Designing a minibinder against a YfiR family protein

A phenylalanine on the first helix of our target, a YfiR family protein from Pseudomonadota, marks a leucine-rich surface bordered by charged residues and a β-strand. Every structure and outcome described here comes from computation, and none has been measured at the bench.

Target sequence: MKTALIYKLTKFVTWPERSAGMAPMFVLCVMGGEEMHDALQVLENRQVNNRSIRLLFLDSAEQEMEQCQLVYFSRNGRARIATYLGRLRDSATLTVGDAEGFAGDGGMVEITQHGRRLGFDINLSSAKRSGLSLAAPLLDLANIVEAP

Starting binder, 76 residues: MSERARRRFARRLERLLRRKLRRRPGADSPEGRAIALMELYAEVMAEMPPEERPPREDAKEVFREIFHEVMARDEQ

Folding the sequences together gives this model.
């Protein structure tokens, strides 16, 4: 189940500090993947960087994605993934997805499966552009994707 | 690094990672195991005396090999 992986990946990510208006909660957002909603509820109020997690399940592009510290894009997402990634381009928001090509399309972390092996494709340029830092153990394991 | 030194490092790293992994809560699932391996790799490398550490790229390649071997057995 990918729920635990999404949560645990936050241990390898550092979000930039915000001076004023820093959110008291870590807002974990989910795009698509209605089948995961019940499993994701177990994350409610767990902690990331001493902030409790608040879940937001996004129903459309009109949701307030700018509040999110992490957006998970389910593989059954539509062609709208590219549009949403464009909206988050300059936000300090970690984007995670498991659809093929997610990292090549500008997503930061793509969870991959090659045969029986779990892996990660990372668009490091996208993460750096957003001010996010990814820890060395994750980067050492990942396949670094060079894409816009 | 020499092939002999690389094999010695690989055996040491794999032994330490497998031992620590067996004692790690939450490593029963494939996802938990992957995260645990990354955390333990960072711990083992940080605890290693600087003069015993292989070059970063060699350590990375060895870790990737161990990671995939351990994960392949877990995806039964």

At the outset, the binder's second helix lays Ile35 and Met38 against target Phe12 and its neighbours. Its third helix runs past target Asp140 and Leu141 toward Arg117. Each step alters the binder and is compared with the current lead, initially this starting design.

1. Lys60→Arg is predicted to leave binding essentially unchanged. On the third helix, the lysine rests against target Asp140. Arginine keeps that contact and adds hydrogen bonds to the backbone of Asp140 and Ala142, but these bring no evident gain, and the lysine stays.

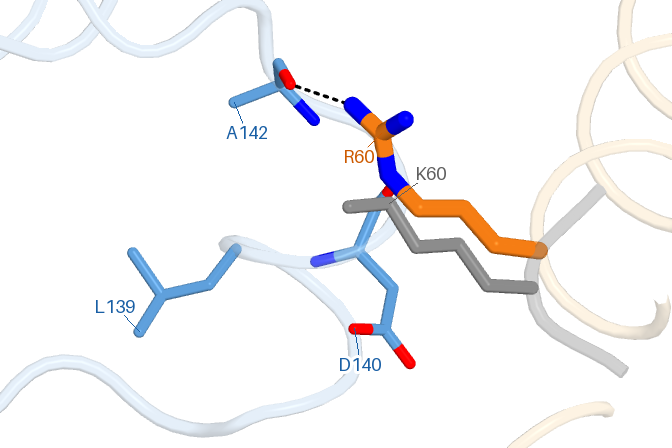
Lys60→Arg beside target Leu139, Asp140 and Ala142, with the old side chain in gray, the new one in orange and target residues in blue. Throughout, dashed lines are the polar contacts of just the one model drawn; the text goes by what most predictions agree on, which may be fewer bonds.

2. Phe67→Leu is expected to reduce affinity. The third-helix phenylalanine lies against target Leu141, whereas the leucine variant cannot be placed reliably. Since both side chains are hydrophobic, the ring's size or shape may be what counts. Phe67 is kept.

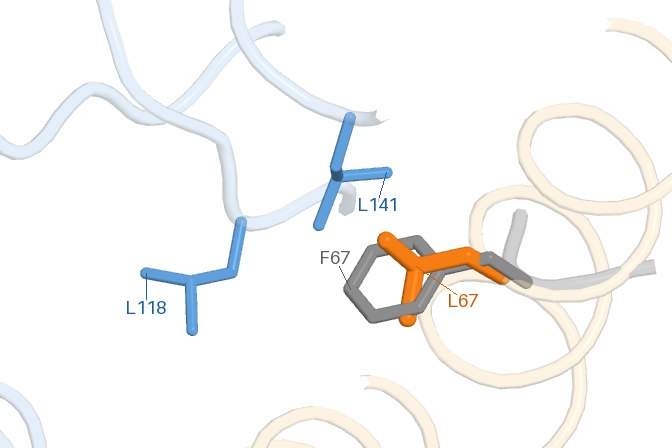
Phe67→Leu near target Leu118 and Leu141, with the variant overlaid on the earlier design's pose.

3. With Ala72→Asp, expected affinity stays about the same. Alanine, late in the third helix, only grazes target Arg117, while aspartate forms a salt bridge with it. An exposed ion pair may barely repay the cost of displacing water, and the substitution is not adopted.

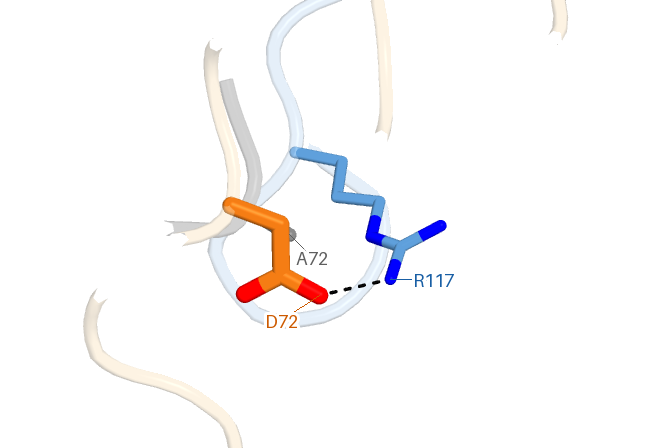
Ala72→Asp beside target Arg117.

4. Arg56→His/Arg64→Tyr/Glu69→Lys/Glu75→Lys is predicted to diminish binding. The variant's position on the target is uncertain. In the current lead, Arg56 pairs with target Asp140, Arg64 hydrogen-bonds to the backbone of Leu141 and Ala142, and Glu75, just beyond the third helix, to that of Arg117. Glu69 has no lasting contact. Disturbing three polar anchors is a plausible cause, though no single substitution can be blamed, and all are dropped.

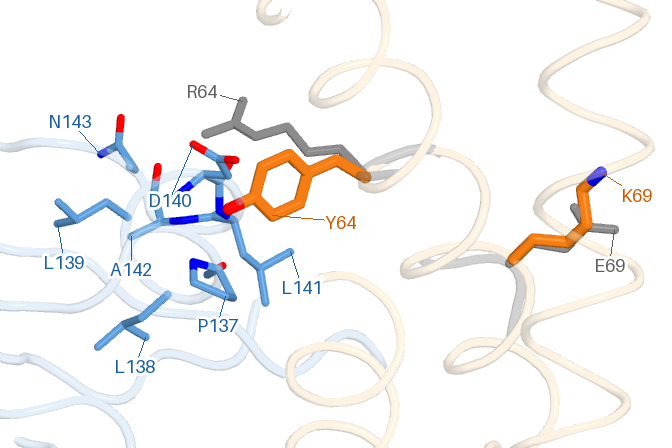
Arg64→Tyr/Glu69→Lys overlaid on the earlier design's pose, with target residues Pro137 through Asn143.

5. Ala34→Leu is predicted to boost binding greatly. From the second helix, alanine scarcely reaches target Leu118, but leucine meets Leu5, Leu118 and Phe120 together. It appears to fill a hydrophobic hollow between the target's first helix and the strand. Neighbouring contacts shift too: binder Pro30 gains target Leu118, while binder Phe67 leaves Leu141. This variant becomes the current lead.

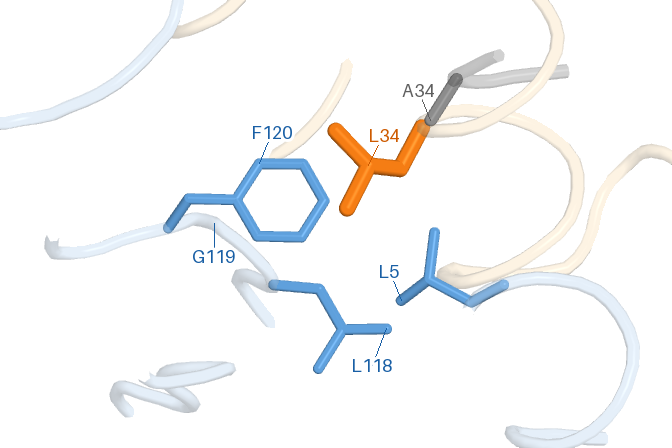
Ala34→Leu among target Leu5, Leu118, Gly119 and Phe120.

6. Lys60→Arg, now on the Leu34 background, is expected to reduce affinity. Arginine touches target Asp140 as lysine does, this time without the backbone hydrogen bonds, and binder Met38 loses target Lys8. The effect of this exchange seems to depend on its surroundings. Lys60 remains.

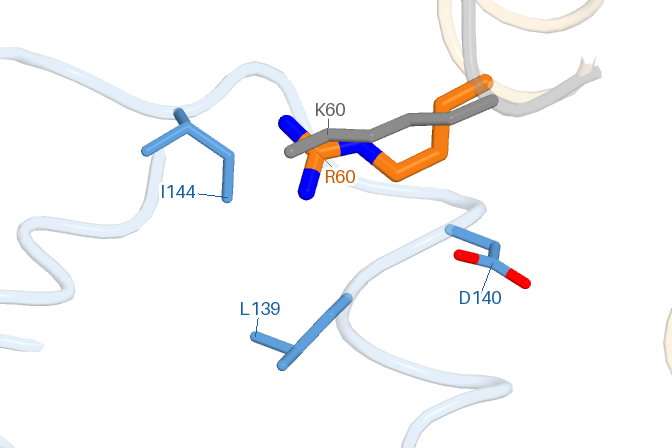
Lys60→Arg near target Leu139, Asp140 and Ile144, with the old binder overlaid on the new pose.

7. A large drop in affinity is expected from Ile35→Val. This second-helix isoleucine covers target Ala4, Leu5 and Lys8. Valine, one carbon shorter, misses Ala4, and binder Met38 and Glu39 both lose Lys8. New contacts with target Leu138 and Leu141 do not compensate, suggesting that isoleucine's reach helps seat the helix. It stays.

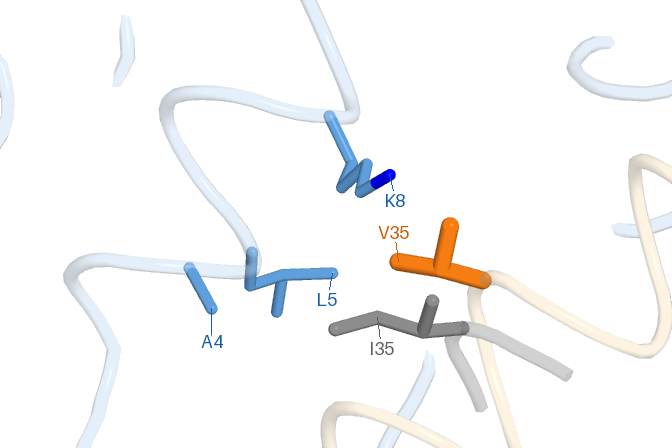
Ile35→Val against target Ala4, Leu5 and Lys8.

8. Leu34→Val is predicted to diminish binding. Valine still touches target Leu118 and Phe120 but falls short of Leu5, and binder Pro30 loses Leu118. The hollow apparently needs a side chain long enough to span it, so leucine is retained.

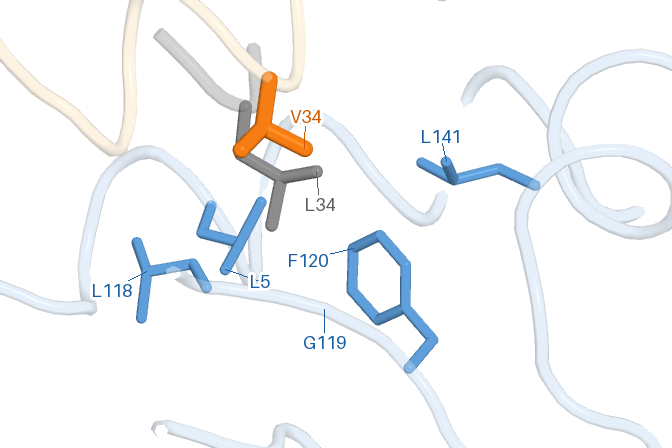
Leu34→Val with target Leu5, Leu118, Gly119, Phe120 and Leu141.

9. Phe67→Tyr is expected to enhance affinity. In the current lead, phenylalanine only brushes target Leu118 and Gly119. Tyrosine lies against Arg117 and hydrogen-bonds to the Leu118 backbone, while binder Pro30 and Met71 gain target Arg116. The added hydroxyl probably satisfies an exposed backbone group on the strand without giving up the ring. Tyr67 is carried forward.

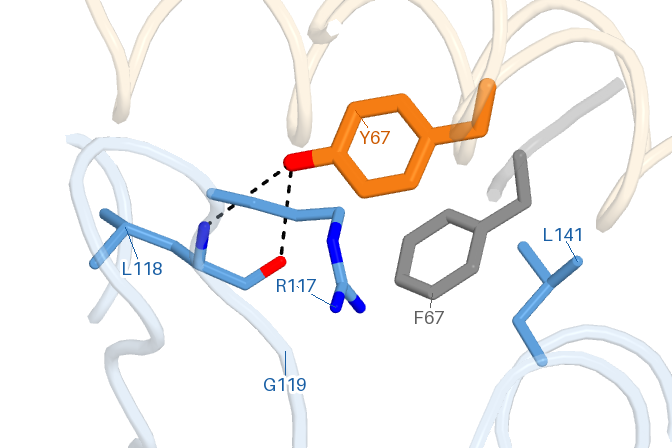
Phe67→Tyr beside target Arg117, Leu118, Gly119 and Leu141.

10. Pro30→Tyr/Leu34→Phe/Arg56→Gln/Met71→Ala is predicted to diminish binding sharply. No dependable arrangement of the complex emerges. Beforehand, Pro30 touches target Arg116 and Leu118, Leu34 occupies the hollow, Arg56 pairs with Asp140, and Met71 lies along Arg116 and Arg117. Two new rings may crowd the strand while the other changes remove contacts, but their shares cannot be separated. The set is discarded.

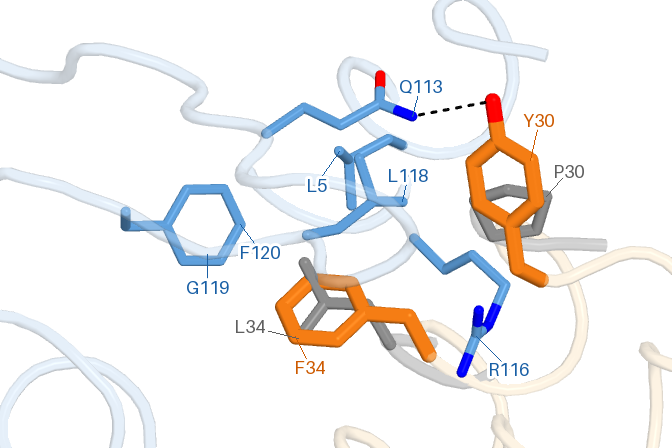
Leu34→Phe/Pro30→Tyr with target Leu5, Gln113, Arg116, Leu118, Gly119 and Phe120.

11. For Arg56→Phe, affinity is expected to fall. The third-helix arginine's salt bridge to target Asp140 disappears, and phenylalanine finds no stable partner. Binder Lys60 takes up the pairing, yet several contacts elsewhere are lost. A positive charge seems to suit this acidic edge better than a ring, and Arg56 is kept.

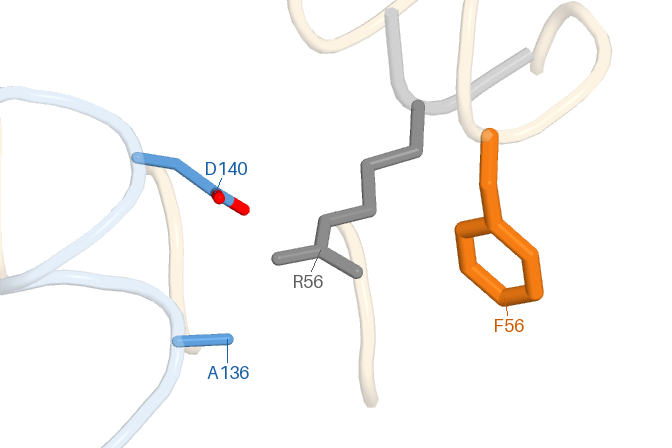
Arg56→Phe near target Ala136 and Asp140.

12. Leu40→Ala is predicted to diminish binding. Neither residue at this second-helix position makes sustained contact with the target. Elsewhere, binder Arg33 comes close to the like-charged target Arg116, and binder Arg64 loses a hydrogen bond to the Asp140 backbone. The leucine may support the binder's own fold, and it stays.

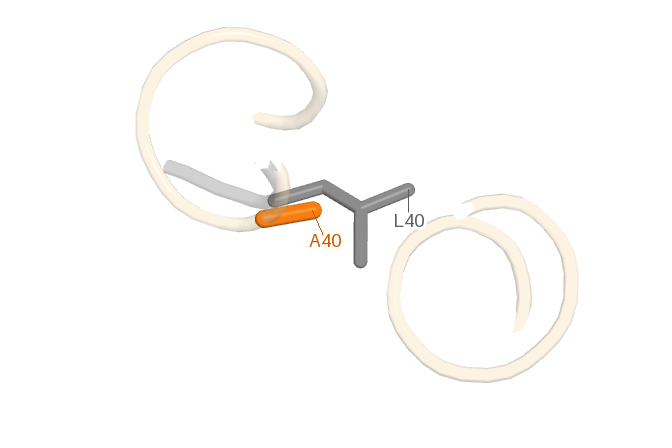
Leu40→Ala, with no target residue near enough to draw.

13. Leu34→Lys is expected to reduce affinity severely. Leucine sits among target Leu5, Leu118, Gly119 and Phe120, whereas the lysine variant has no well-defined placement. Burying a charge in that nonpolar hollow would probably be costly, so the current lead stands.

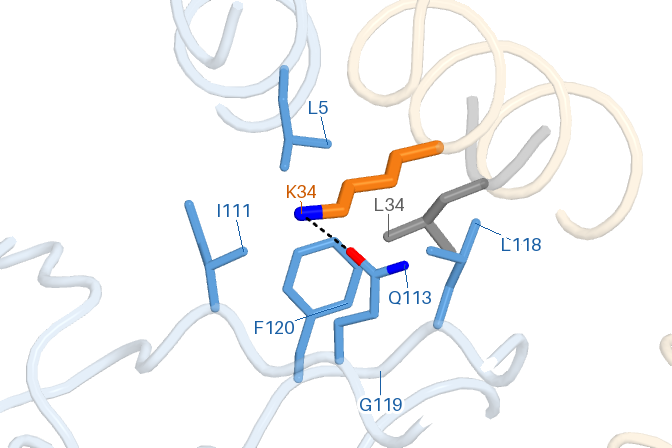
Leu34→Lys with target Leu5, Ile111, Gln113, Leu118, Gly119 and Phe120.

14. Arg18→Asp/Lys60→Arg/Phe63→Val/Met71→Gln is predicted to boost binding. On the third helix, Gln71 keeps methionine's contact with target Arg117, gives up Arg116 and adds a hydrogen bond to the Leu118 backbone. Val63 settles against target Leu141, which phenylalanine hardly reached. Arg60 touches Asp140 as before, and position 18, on the first helix, remains away from the interface. Binder Glu75 also gains a salt bridge to target Arg117. The new hydrogen bond and closer fit are plausible contributors, but credit belongs to the group, particularly as Arg60 alone never helped. All four enter the current lead.

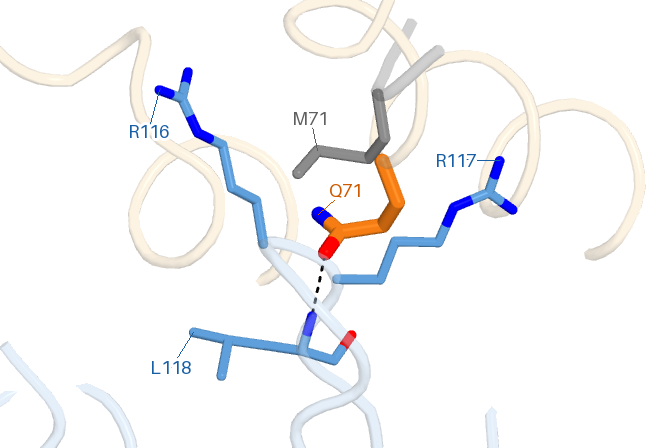
Met71→Gln beside target Arg116, Arg117 and Leu118.

15. Glu31→Asp/Leu34→Tyr/Ala42→Tyr/Arg56→Met is expected to reduce affinity substantially. The variant cannot be positioned with confidence. In the current lead, second-helix Glu31 nestles against the target's N-terminus, hydrogen-bonding to the backbone of Ala4 and Leu5, and Ala42 fits against Phe12 and Pro137. Shortening the glutamate, enlarging positions 34 and 42, and removing Arg56's salt bridge to target Asp140 could each do harm. None is retained.

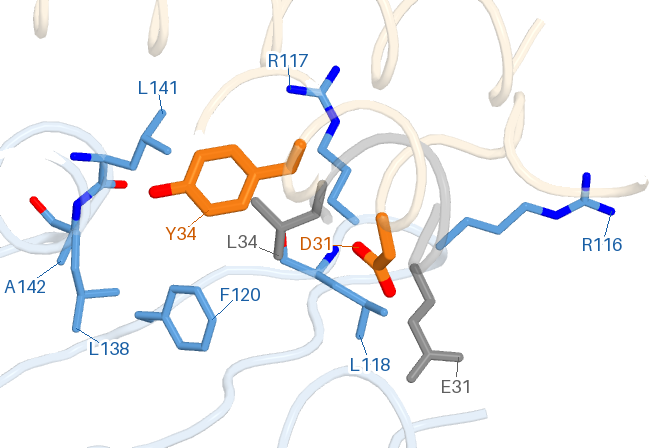
Glu31→Asp/Leu34→Tyr overlaid on the earlier design's pose, with target Arg116, Arg117, Leu118, Phe120, Leu138, Leu141 and Ala142.

16. Tyr67→Glu is predicted to diminish binding greatly. Tyrosine covers target Leu118 and Gly119 and hydrogen-bonds to the Leu118 backbone. Glutamate does neither and makes only glancing contact with Arg117, despite the opposite charge. Together with the leucine variant, this suggests a preference for an aromatic ring, and Tyr67 stays.

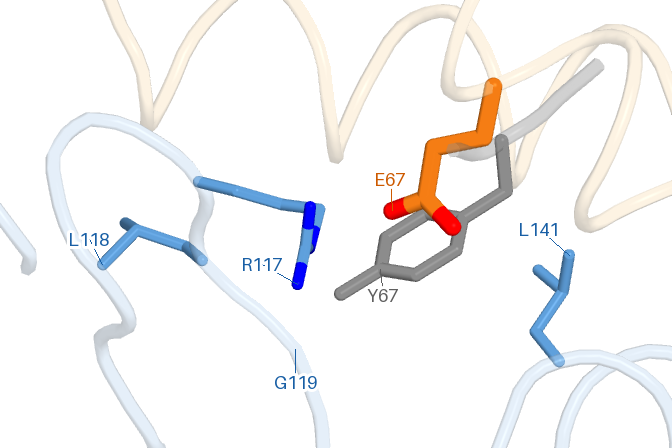
Tyr67→Glu beside target Arg117, Leu118, Gly119 and Leu141.

17. Lower affinity is expected with Leu16→Ala. Neither side chain at this first-helix position engages the target, and the only change is a new contact between binder Tyr67 and target Leu141. The contacts do not explain the loss, though looser packing within the binder might. Leu16 is kept.

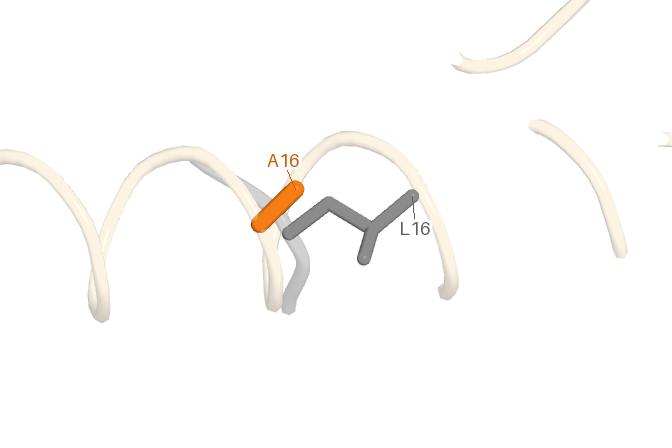
Leu16→Ala, with no target residue close enough to show.

18. Arg11→Glu is predicted to diminish binding. This first-helix position has no persistent target partner before or after. Binder Ala42 loses target Phe12 and binder Tyr67 gains Leu141, which offers little explanation. The charge reversal may act indirectly, and it is not adopted.

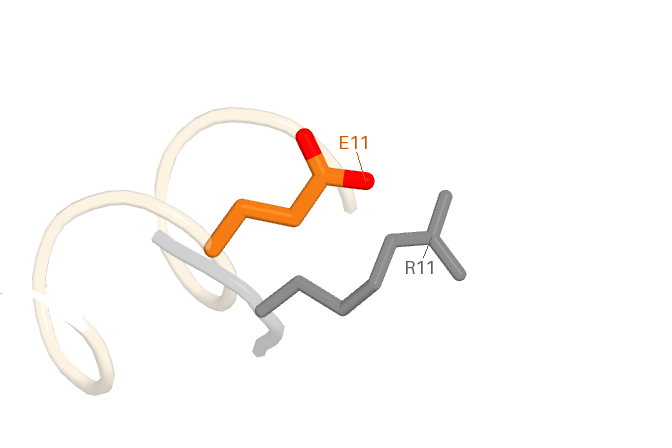
Arg11→Glu, with no target residue within drawing range.

The best design overall comes from step 14 and carries Arg18→Asp/Ala34→Leu/Lys60→Arg/Phe63→Val/Phe67→Tyr/Met71→Gln. It is predicted to bind far better than the start, through a confidently modelled interface.

Final binder: MSERARRRFARRLERLLDRKLRRRPGADSPEGRLIALMELYAEVMAEMPPEERPPREDAREVVREIYHEVQARDEQ

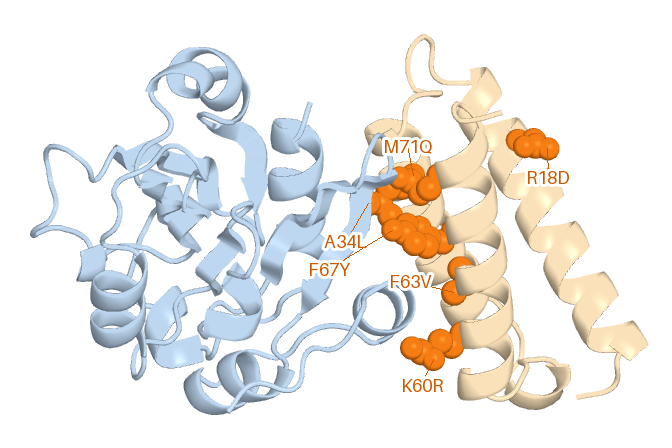
The whole final complex, with the target in pale blue, the binder in pale orange and side chains that differ from the start as orange spheres.

For this target, the predictions favor a closely fitted hydrophobic second helix. Binder position 34 wants leucine to span target Leu5, Leu118 and Phe120, and position 35 wants isoleucine against Ala4, Leu5 and Lys8. Binder Glu31, Met38 and Ala42 complete that face, although none was tested alone.

On the third helix, they favor tyrosine at 67, hydrogen-bonded to the target's Leu118 backbone, and arginine at 56, paired with target Asp140. Binder Arg64 holds the backbone nearby, while Val63 and Gln71 have support only as part of a group.

The predictions argue against shortening 34 or 35, putting a charge at 34 or 67, or trading Arg56 for a hydrophobic ring. Aromatics at 34 also fare poorly, though only tried alongside other changes. An extra polar contact at the rim need not help, and binder Arg11, Leu16 and Leu40 are best left in place even though they make no steady contact with the target.